Designing a minibinder against a polymer-forming cytoskeletal protein

How do you get a grip on a surface made almost entirely of loops? Our site, on a polymer-forming cytoskeletal protein from Eubacteriales, mixed exposed greasy side chains with charges and backbone groups that water already satisfies. A binder had to cover the former without stranding the latter. Every structure and binding effect we will discuss was computed, and however believable, none was measured.

Here is the target: MNNEKRFECDVVVMPGAELDTDICITGNVYMEKGSNANGYDIDVGESFFANHADFFNVHAGEDFSITRSIGNDVRVEGDVILKDICVLGDVFANGNVSISPNSSVWDVSAMGTVEVQVDVHAQNIMALEKIFKDVKSDAKKLQSKQVEFYLSVS

And here is the 90-residue starting binder: MKKFMSLSEIMKELFKEEIKNYVVMRFYSEEDFEKVLKRLEEEKEFELYVTEVDDEEEGKPFYVVVVQADMDKKELKRLLSKLKKEVLEE

Computed backbone of the complex, before any changes:
Amino acid sequence: MNNEKRFECDVVVMPGAELDTDICITGNVYMEKGSNANGYDIDVGESFFANHADFFNVHAGEDFSITRSIGNDVRVEGDVILKDICVLGDVFANGNVSISPNSSVWDVSAMGTVEVQVDVHAQNIMALEKIFKDVKSDAKKLQSKQVEFYLSVS
Amino acid sequence: MKKFMSLSEIMKELFKEEIKNYVVMRFYSEEDFEKVLKRLEEEKEFELYVTEVDDEEEGKPFYVVVVQADMDKKELKRLLSKLKKEVLEE
């Protein structure tokens, strides 16, 4: 028996709303403040957006953009943008990954470029094309065709 | 008992020890945070890390409890969601 709900539209997980099954969406998913996936997985045909949300594993067919959100493993066919104070497990992007300050991720893999801003903590960062990393961020291992460091001020 | 640590320091410690069986819980209400924390401390199998995160854009802090236990992460997350709900609905 399939414990997954499927929707052929965009889905908004309303503020404070909680999932009770895995979901598979052909469109976009927006998780609003206080929403919680309760450890269920989300498969998104297009893009995934979250703001002050709690999710688990996410697969997105296009882009992934979150702020102040907590999740687990993420696989994205497009670009990943982590804005301010995000905590994730492993992140994979077929495009680029941008990690804003004060975020934590475990392993990051991108087919394009990874940018790591100040006070980010990660384990392994791999980017096929290039890693841009603030010197004040931590990573155990960096692997890329090009690695470039910078020092942001303010 | 656990000393106050920043969220960044907590995550760095977990990464250093290669601990993957943890769940991050977030609270916007100090009252909710204290109620749930008190309940979590009753569980001898949980290791707890506690912090307060300043959020300039929101103008007020939020509270975080990182719960580590020797169990599957998905199972732990669902257990903690249920426990939080039971505590706060009382």

At the outset, the binder's first helix lay near the target's V87, W106 and H121, its strands faced the target's H52, R68 and I70, and its third helix reached the target's N38, D41 and F56. A script chose the swaps, making each mutant from the best design so far.

1. The M11->H + K20->F change seemed to hurt predicted binding badly. In the binder, M11 of the first helix had rested against the target's V87 and S104, and loop residue K20 against the target's W106. The mutant could not be placed reliably, so we had no new contacts to read. A polar histidine may have suited the valine poorly, but either swap could have been responsible.

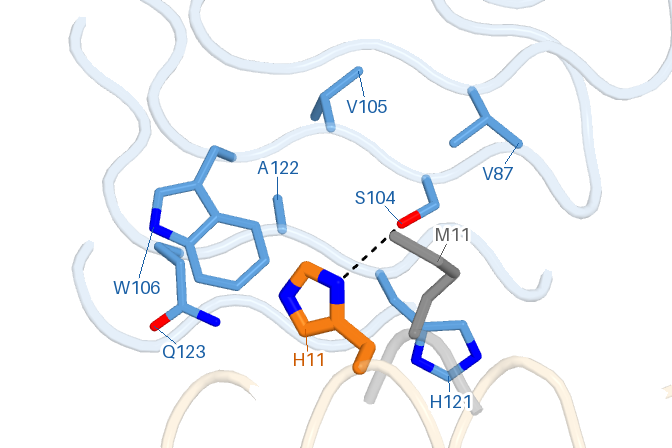
A close-up of M11->H near target residues V87, S104 and W106, with the old side chain gray, the new one orange and the target's residues blue. Throughout, dashed lines are the polar contacts of just the one model drawn; the text counts only contacts that most of the models share.

2. Against this target, the F15->M + S81->N mutant was predicted to be a far better binder than the starting design. In the first helix, methionine kept phenylalanine's contacts with the target's S104 to W106 and H121 to Q123. In the third, asparagine kept serine's hydrogen bond to the target's N38. The gains lay elsewhere: binder Y22 now leaned on and hydrogen-bonded to target W106, and binder R78 bonded to the backbone of target G39, although binder S8 lost its bond to target H121. Perhaps a flexible methionine let the binder settle differently, but neither swap was tested alone. We carried both forward.

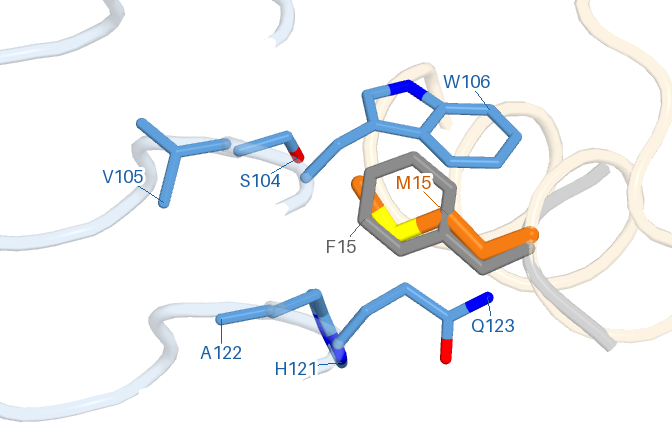
F15->M is shown among target residues S104 to W106 and H121 to Q123.

3. When K74->R was introduced, predicted binding improved. This third-helix lysine had formed a salt bridge with the target's D41 and touched its F56. Arginine did both, and also lay against the target's G39 and hydrogen-bonded to its backbone. Its broad, charged tip can serve several partners at once, which probably explained the gain. This became the best design so far.

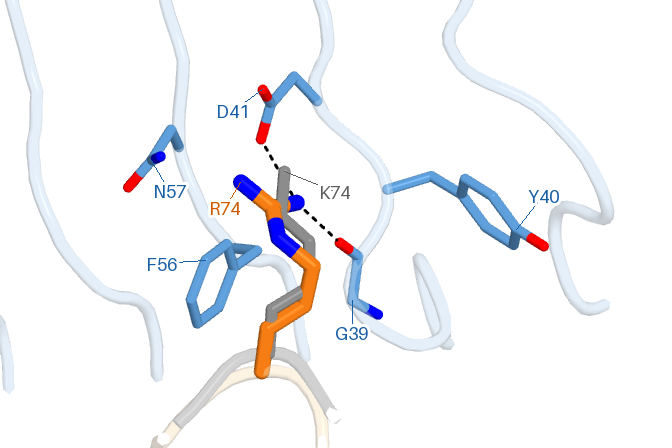
K74->R is shown with target residues G39, D41 and F56.

4. Following E57->A, the target was expected to be bound about as well as before. The binder's loop glutamate had made a salt bridge with the target's R68 while sitting near the like-charged target D84. Alanine only grazed R68. Losing an attraction and a repulsion together may have evened out, and we kept the glutamate.

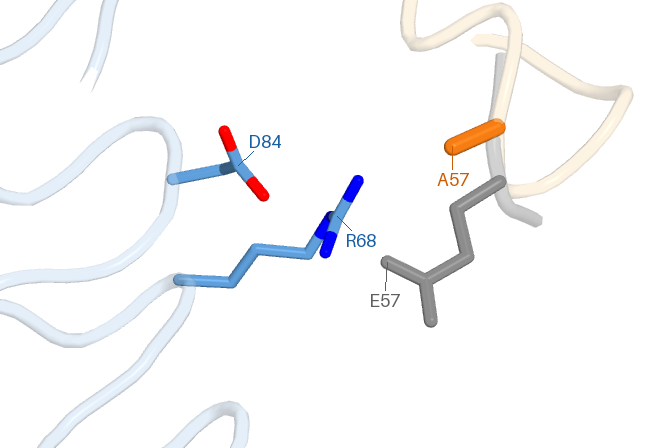
E57->A is shown with target residues R68 and D84.

5. Modeling suggested that, upon K77->E, the binder roughly retained its affinity. The third-helix lysine had paired with the target's D54 and touched its F56, whereas glutamate just brushed the target's N36, N38 and G39. Binder R26 picked up a salt bridge to D54, possibly compensating. The swap was not kept.

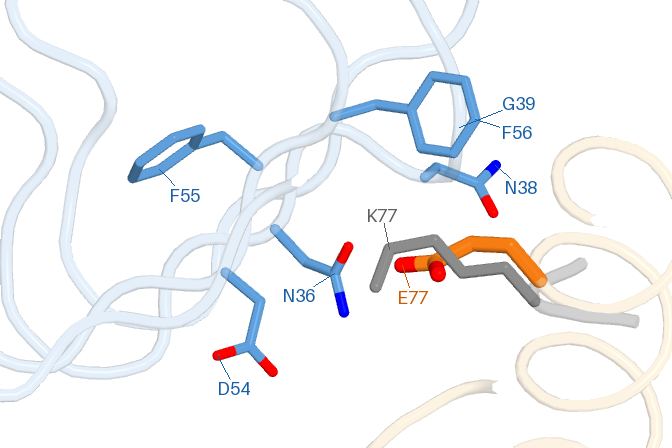
K77->E is shown with target residues N36, N38, G39, D54 and F56.

6. The V24->E + K77->Y change seemed to do little to predicted binding. Glutamate on the binder's first strand still touched the target's I70, as valine had. Tyrosine kept the contact with target F56 but gave up the bridge to target D54. Binder R26 shifted from the target's H52, A53 and R68 toward its I85, and binder K20 paired with target D90. These trades may have balanced, and neither swap went forward.

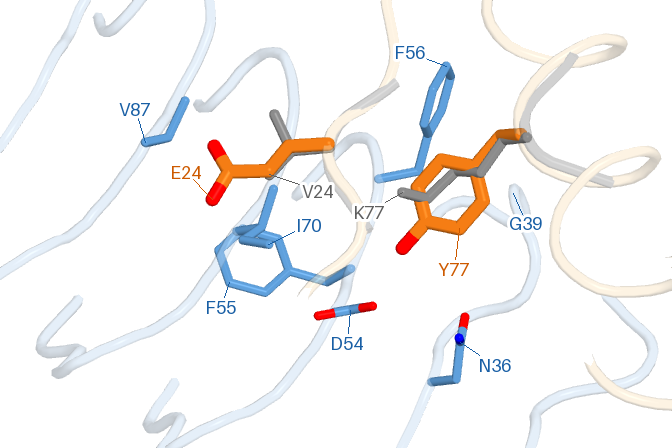
V24->E + K77->Y is shown with target residues D54, F56, I70 and V87.

7. The R74->L mutant was, by prediction, a worse binder than the best design so far. Leucine still covered the target's G39 and F56, but could form neither the salt bridge to its D41 nor the hydrogen bond to the G39 backbone. Nonpolar contact alone was apparently not enough here, so arginine stayed.

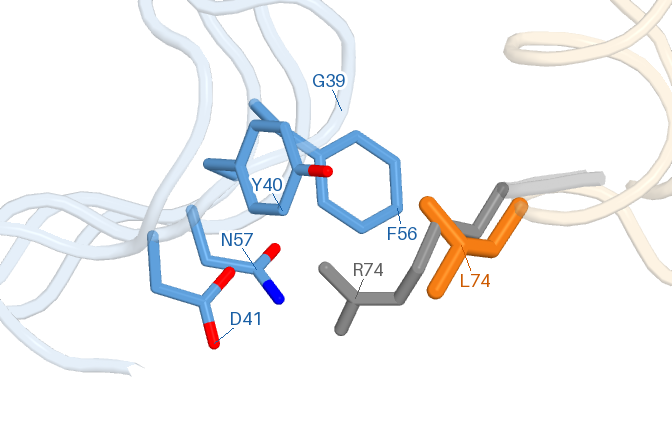
R74->L is shown with target residues G39, D41 and F56.

8. With L14->N + K77->M introduced, computed binding declined. Binder position 14, in the first helix, hardly reached the target's W106 with either side chain. Methionine lay against the target's G39 and F56, and binder R26 again took over the bridge to target D54. Since losing that lysine had been tolerated before, we might suspect asparagine, a poor helix former, but the pair could not be separated. Both were dropped.

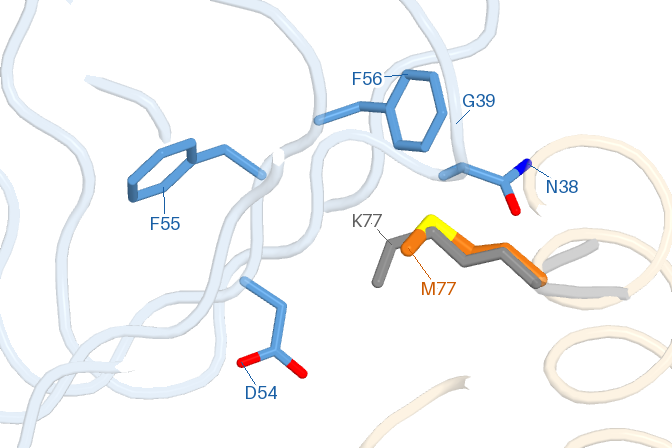
K77->M is shown with target residues G39, D54 and F56.

9. After Y22->R + R26->Q, the target was expected to be bound far less well. Both positions sat on the binder's first strand. Arginine at 22 still touched the target's W106 but lacked tyrosine's hydrogen bond. Glutamine at 26 kept target I70 but lost target H52 and the bonds to the backbone of target A53 and R68. Binder M11 also left target V87, and binder E57 left target R68. With so much changing, we could blame neither swap alone, and discarded both.

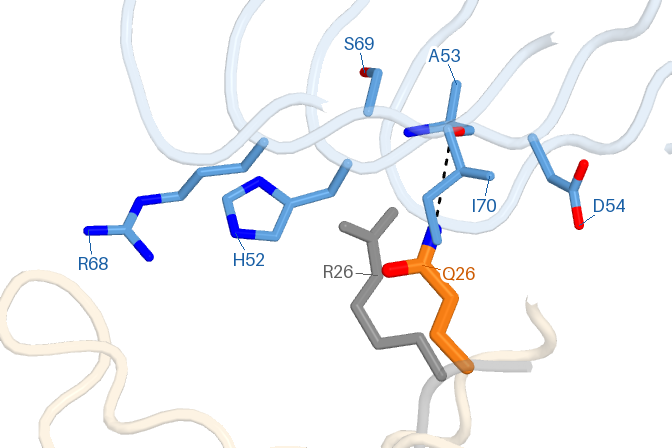
R26->Q is shown with target residues H52, A53, R68 and I70.

10. Modeling suggested that, upon P61->V, the binder gained affinity. Neither residue, on the binder's third strand, made lasting contact with the target. Binder L7 newly met target V87, while binder V53 drew away from target I85, and binder D55 and E57 lay less closely against target R68. Valine suits a strand better than proline does, so the benefit may have come through the binder's own fold, though the contacts did not establish that. This became the best design so far.

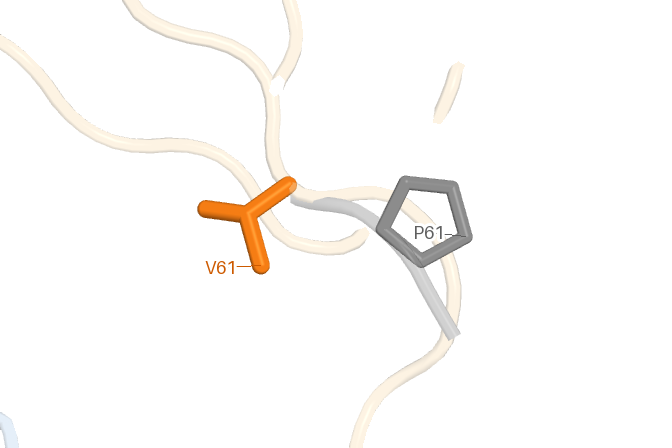
P61->V is shown with the old binder laid onto the new pose and no target residue near enough to draw.

11. The E18->L + K77->R change seemed to hurt predicted binding. The binder's loop glutamate had paired with the target's K140, whereas leucine only skimmed the target's W106 and Q123. Arginine kept target F56 but, despite its charge, made no bridge to target D54. Given the earlier tolerance at 77, the lost K140 pairing was a plausible, unproven cause. Neither swap was kept.

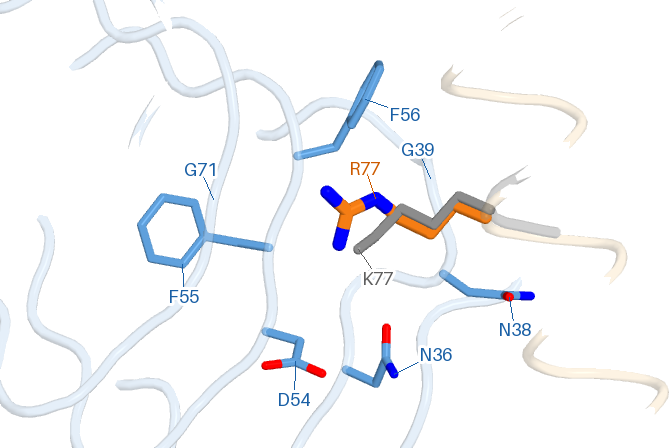
K77->R is shown with target residues G39, D54 and F56.

12. Toward this target, the L7->P + M15->V mutant was computed to be a far worse binder than the best design so far. Proline gave up leucine's contact with target V87 and only grazed target H121. Valine touched the target's W106 and Q123 but lost methionine's reach to the target's S104, V105, H121 and A122. Binder M11 lost its contacts too. Both new residues are poor helix formers, and either could have unsettled the first helix. We dropped them.

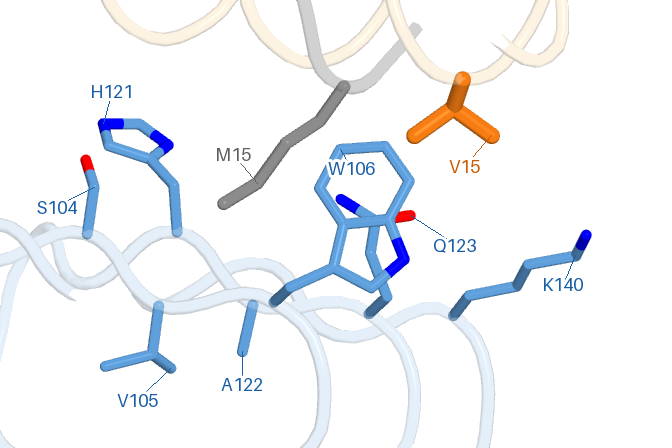
M15->V is shown among target residues S104 to W106 and H121 to Q123.

13. When Y22->M was introduced, predicted binding fell sharply. Methionine still touched the target's W106, but tyrosine's hydrogen bond was gone. The first helix loosened as well, with binder L7 and M11 leaving target V87 and binder M15 leaving target S104. The tyrosine's ring and hydroxyl probably helped seat this whole region, which would also fit mutant 9. Tyrosine stayed.

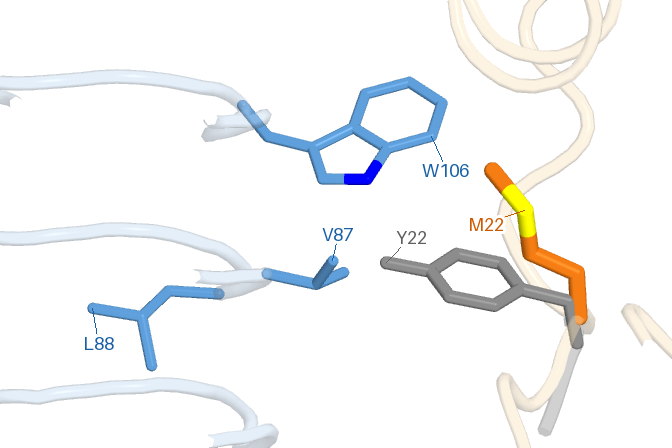
Y22->M is shown with target residues V87, L88 and W106.

14. Following V53->Y, the target was expected to be held about as well as before. Valine, on the binder's second strand, no longer had a consistent partner, and the larger tyrosine reached the target's I85. That added contact brought no evident benefit, and the swap was not adopted.

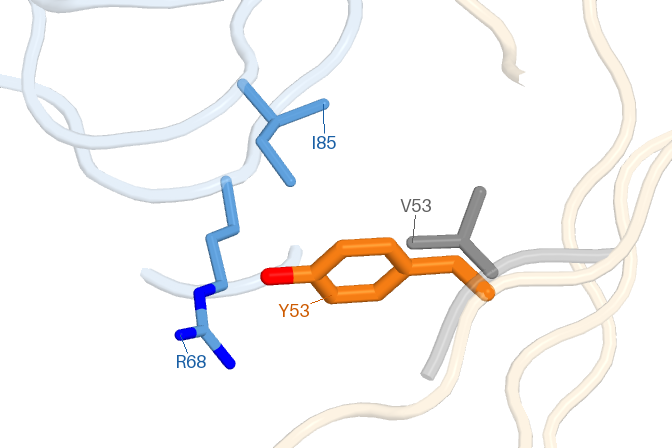
V53->Y is shown with target residues R68 and I85.

15. Modeling suggested that, upon R26->E, the binder roughly kept its affinity. The first-strand arginine had hydrogen-bonded to the backbone of the target's H52, A53 and R68 and lain against its H52 and I70. Glutamate made only glancing contact with R68 and I70. The contacts did not explain this tolerance, but it pointed to position 22 as the likelier trouble in mutant 9. We kept the arginine.

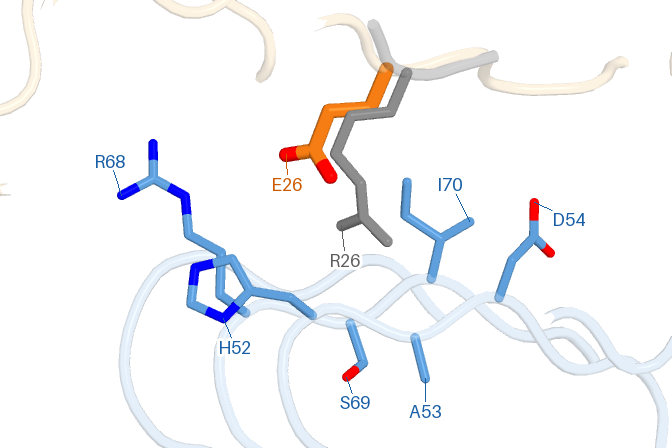
R26->E is shown with target residues H52, A53, R68 and I70.

16. The L7->F change seemed to do great harm to predicted binding. Phenylalanine in the first helix kept leucine's contact with target V87 and added target I85, but binder M11 lost its own hold on V87. The bulky ring may have crowded its neighbor away, so leucine remained.

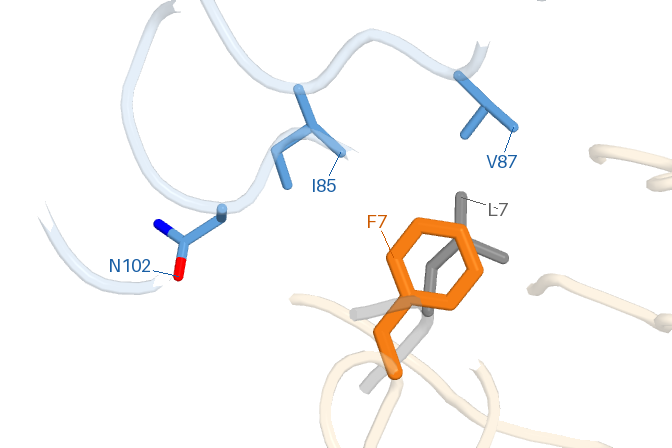
L7->F is shown with target residues I85, V87 and N102.

17. The V24->L mutant was modeled as a worse binder than the best design so far. Leucine on the first strand kept valine's contact with target I70 and extended to target V87, which binder L7 then lost. Again, a bulkier nonpolar side chain appeared to displace an existing contact. We set it aside.

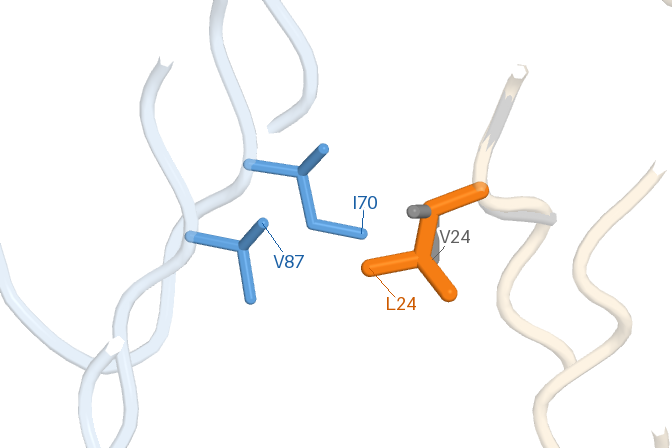
V24->L is shown with target residues I70 and V87.

18. With K77->N + R78->Y introduced, computed binding declined. In the third helix, asparagine traded the target's D54 and F56 for its G39. The arginine had bonded to the backbone of the target's N38 and G39 and rested against its N38 and Y40, whereas tyrosine merely brushed Y40. Losing those backbone bonds was a likely cost, though this pair could not prove it. Neither swap was kept.

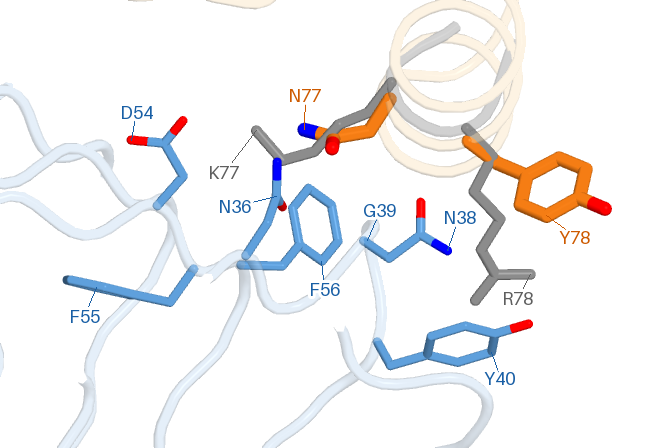
K77->N + R78->Y is shown with target residues N38, G39, Y40, D54 and F56.

The best design overall was therefore mutant 10, carrying F15->M + P61->V + K74->R + S81->N. It was predicted to bind far better than the starting design, with a confidently modeled interface.

Here is its sequence: MKKFMSLSEIMKELMKEEIKNYVVMRFYSEEDFEKVLKRLEEEKEFELYVTEVDDEEEGKVFYVVVVQADMDKRELKRLLNKLKKEVLEE

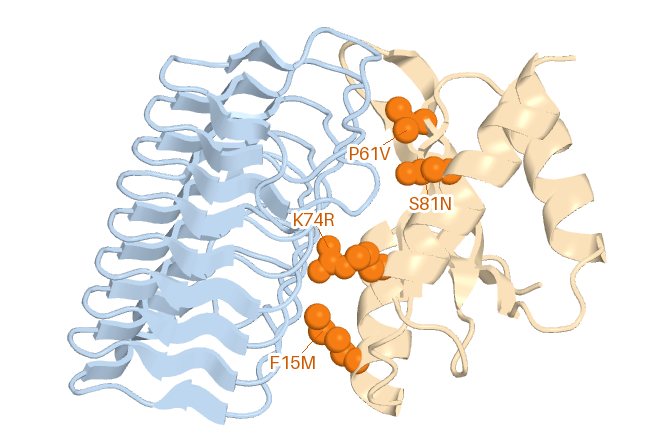
The whole final complex is shown with the target pale blue, the binder pale orange and the side chains that differ from the start as orange spheres.

So what did this target want? Above all, the predictions favored a close fit around the target's V87 and W106. That meant tyrosine at binder position 22, offering both a ring and a hydrogen bond, with leucine at 7 and methionines at 11 and 15, although the evidence for the methionines came from paired swaps. Every mutant in which binder M11 lost target V87 fared far worse.

At the other end, the predictions favored arginine at binder position 74, over lysine or leucine, to engage both the target's D41 and its G39 backbone. Less certainly, they favored arginine at 78, asparagine at 81 and glutamate at 18 for their polar partners on the target. Away from the interface, they preferred valine to proline at 61. Binder positions 26, 53, 57 and 77 each tolerated a very different side chain, so a visible contact was not always a needed one.

What the predictions counseled against was extra nonpolar bulk at binder positions 7 and 24, removing the tyrosine at 22, stripping the polar tip from 74 and, more tentatively, putting poor helix formers into the first helix.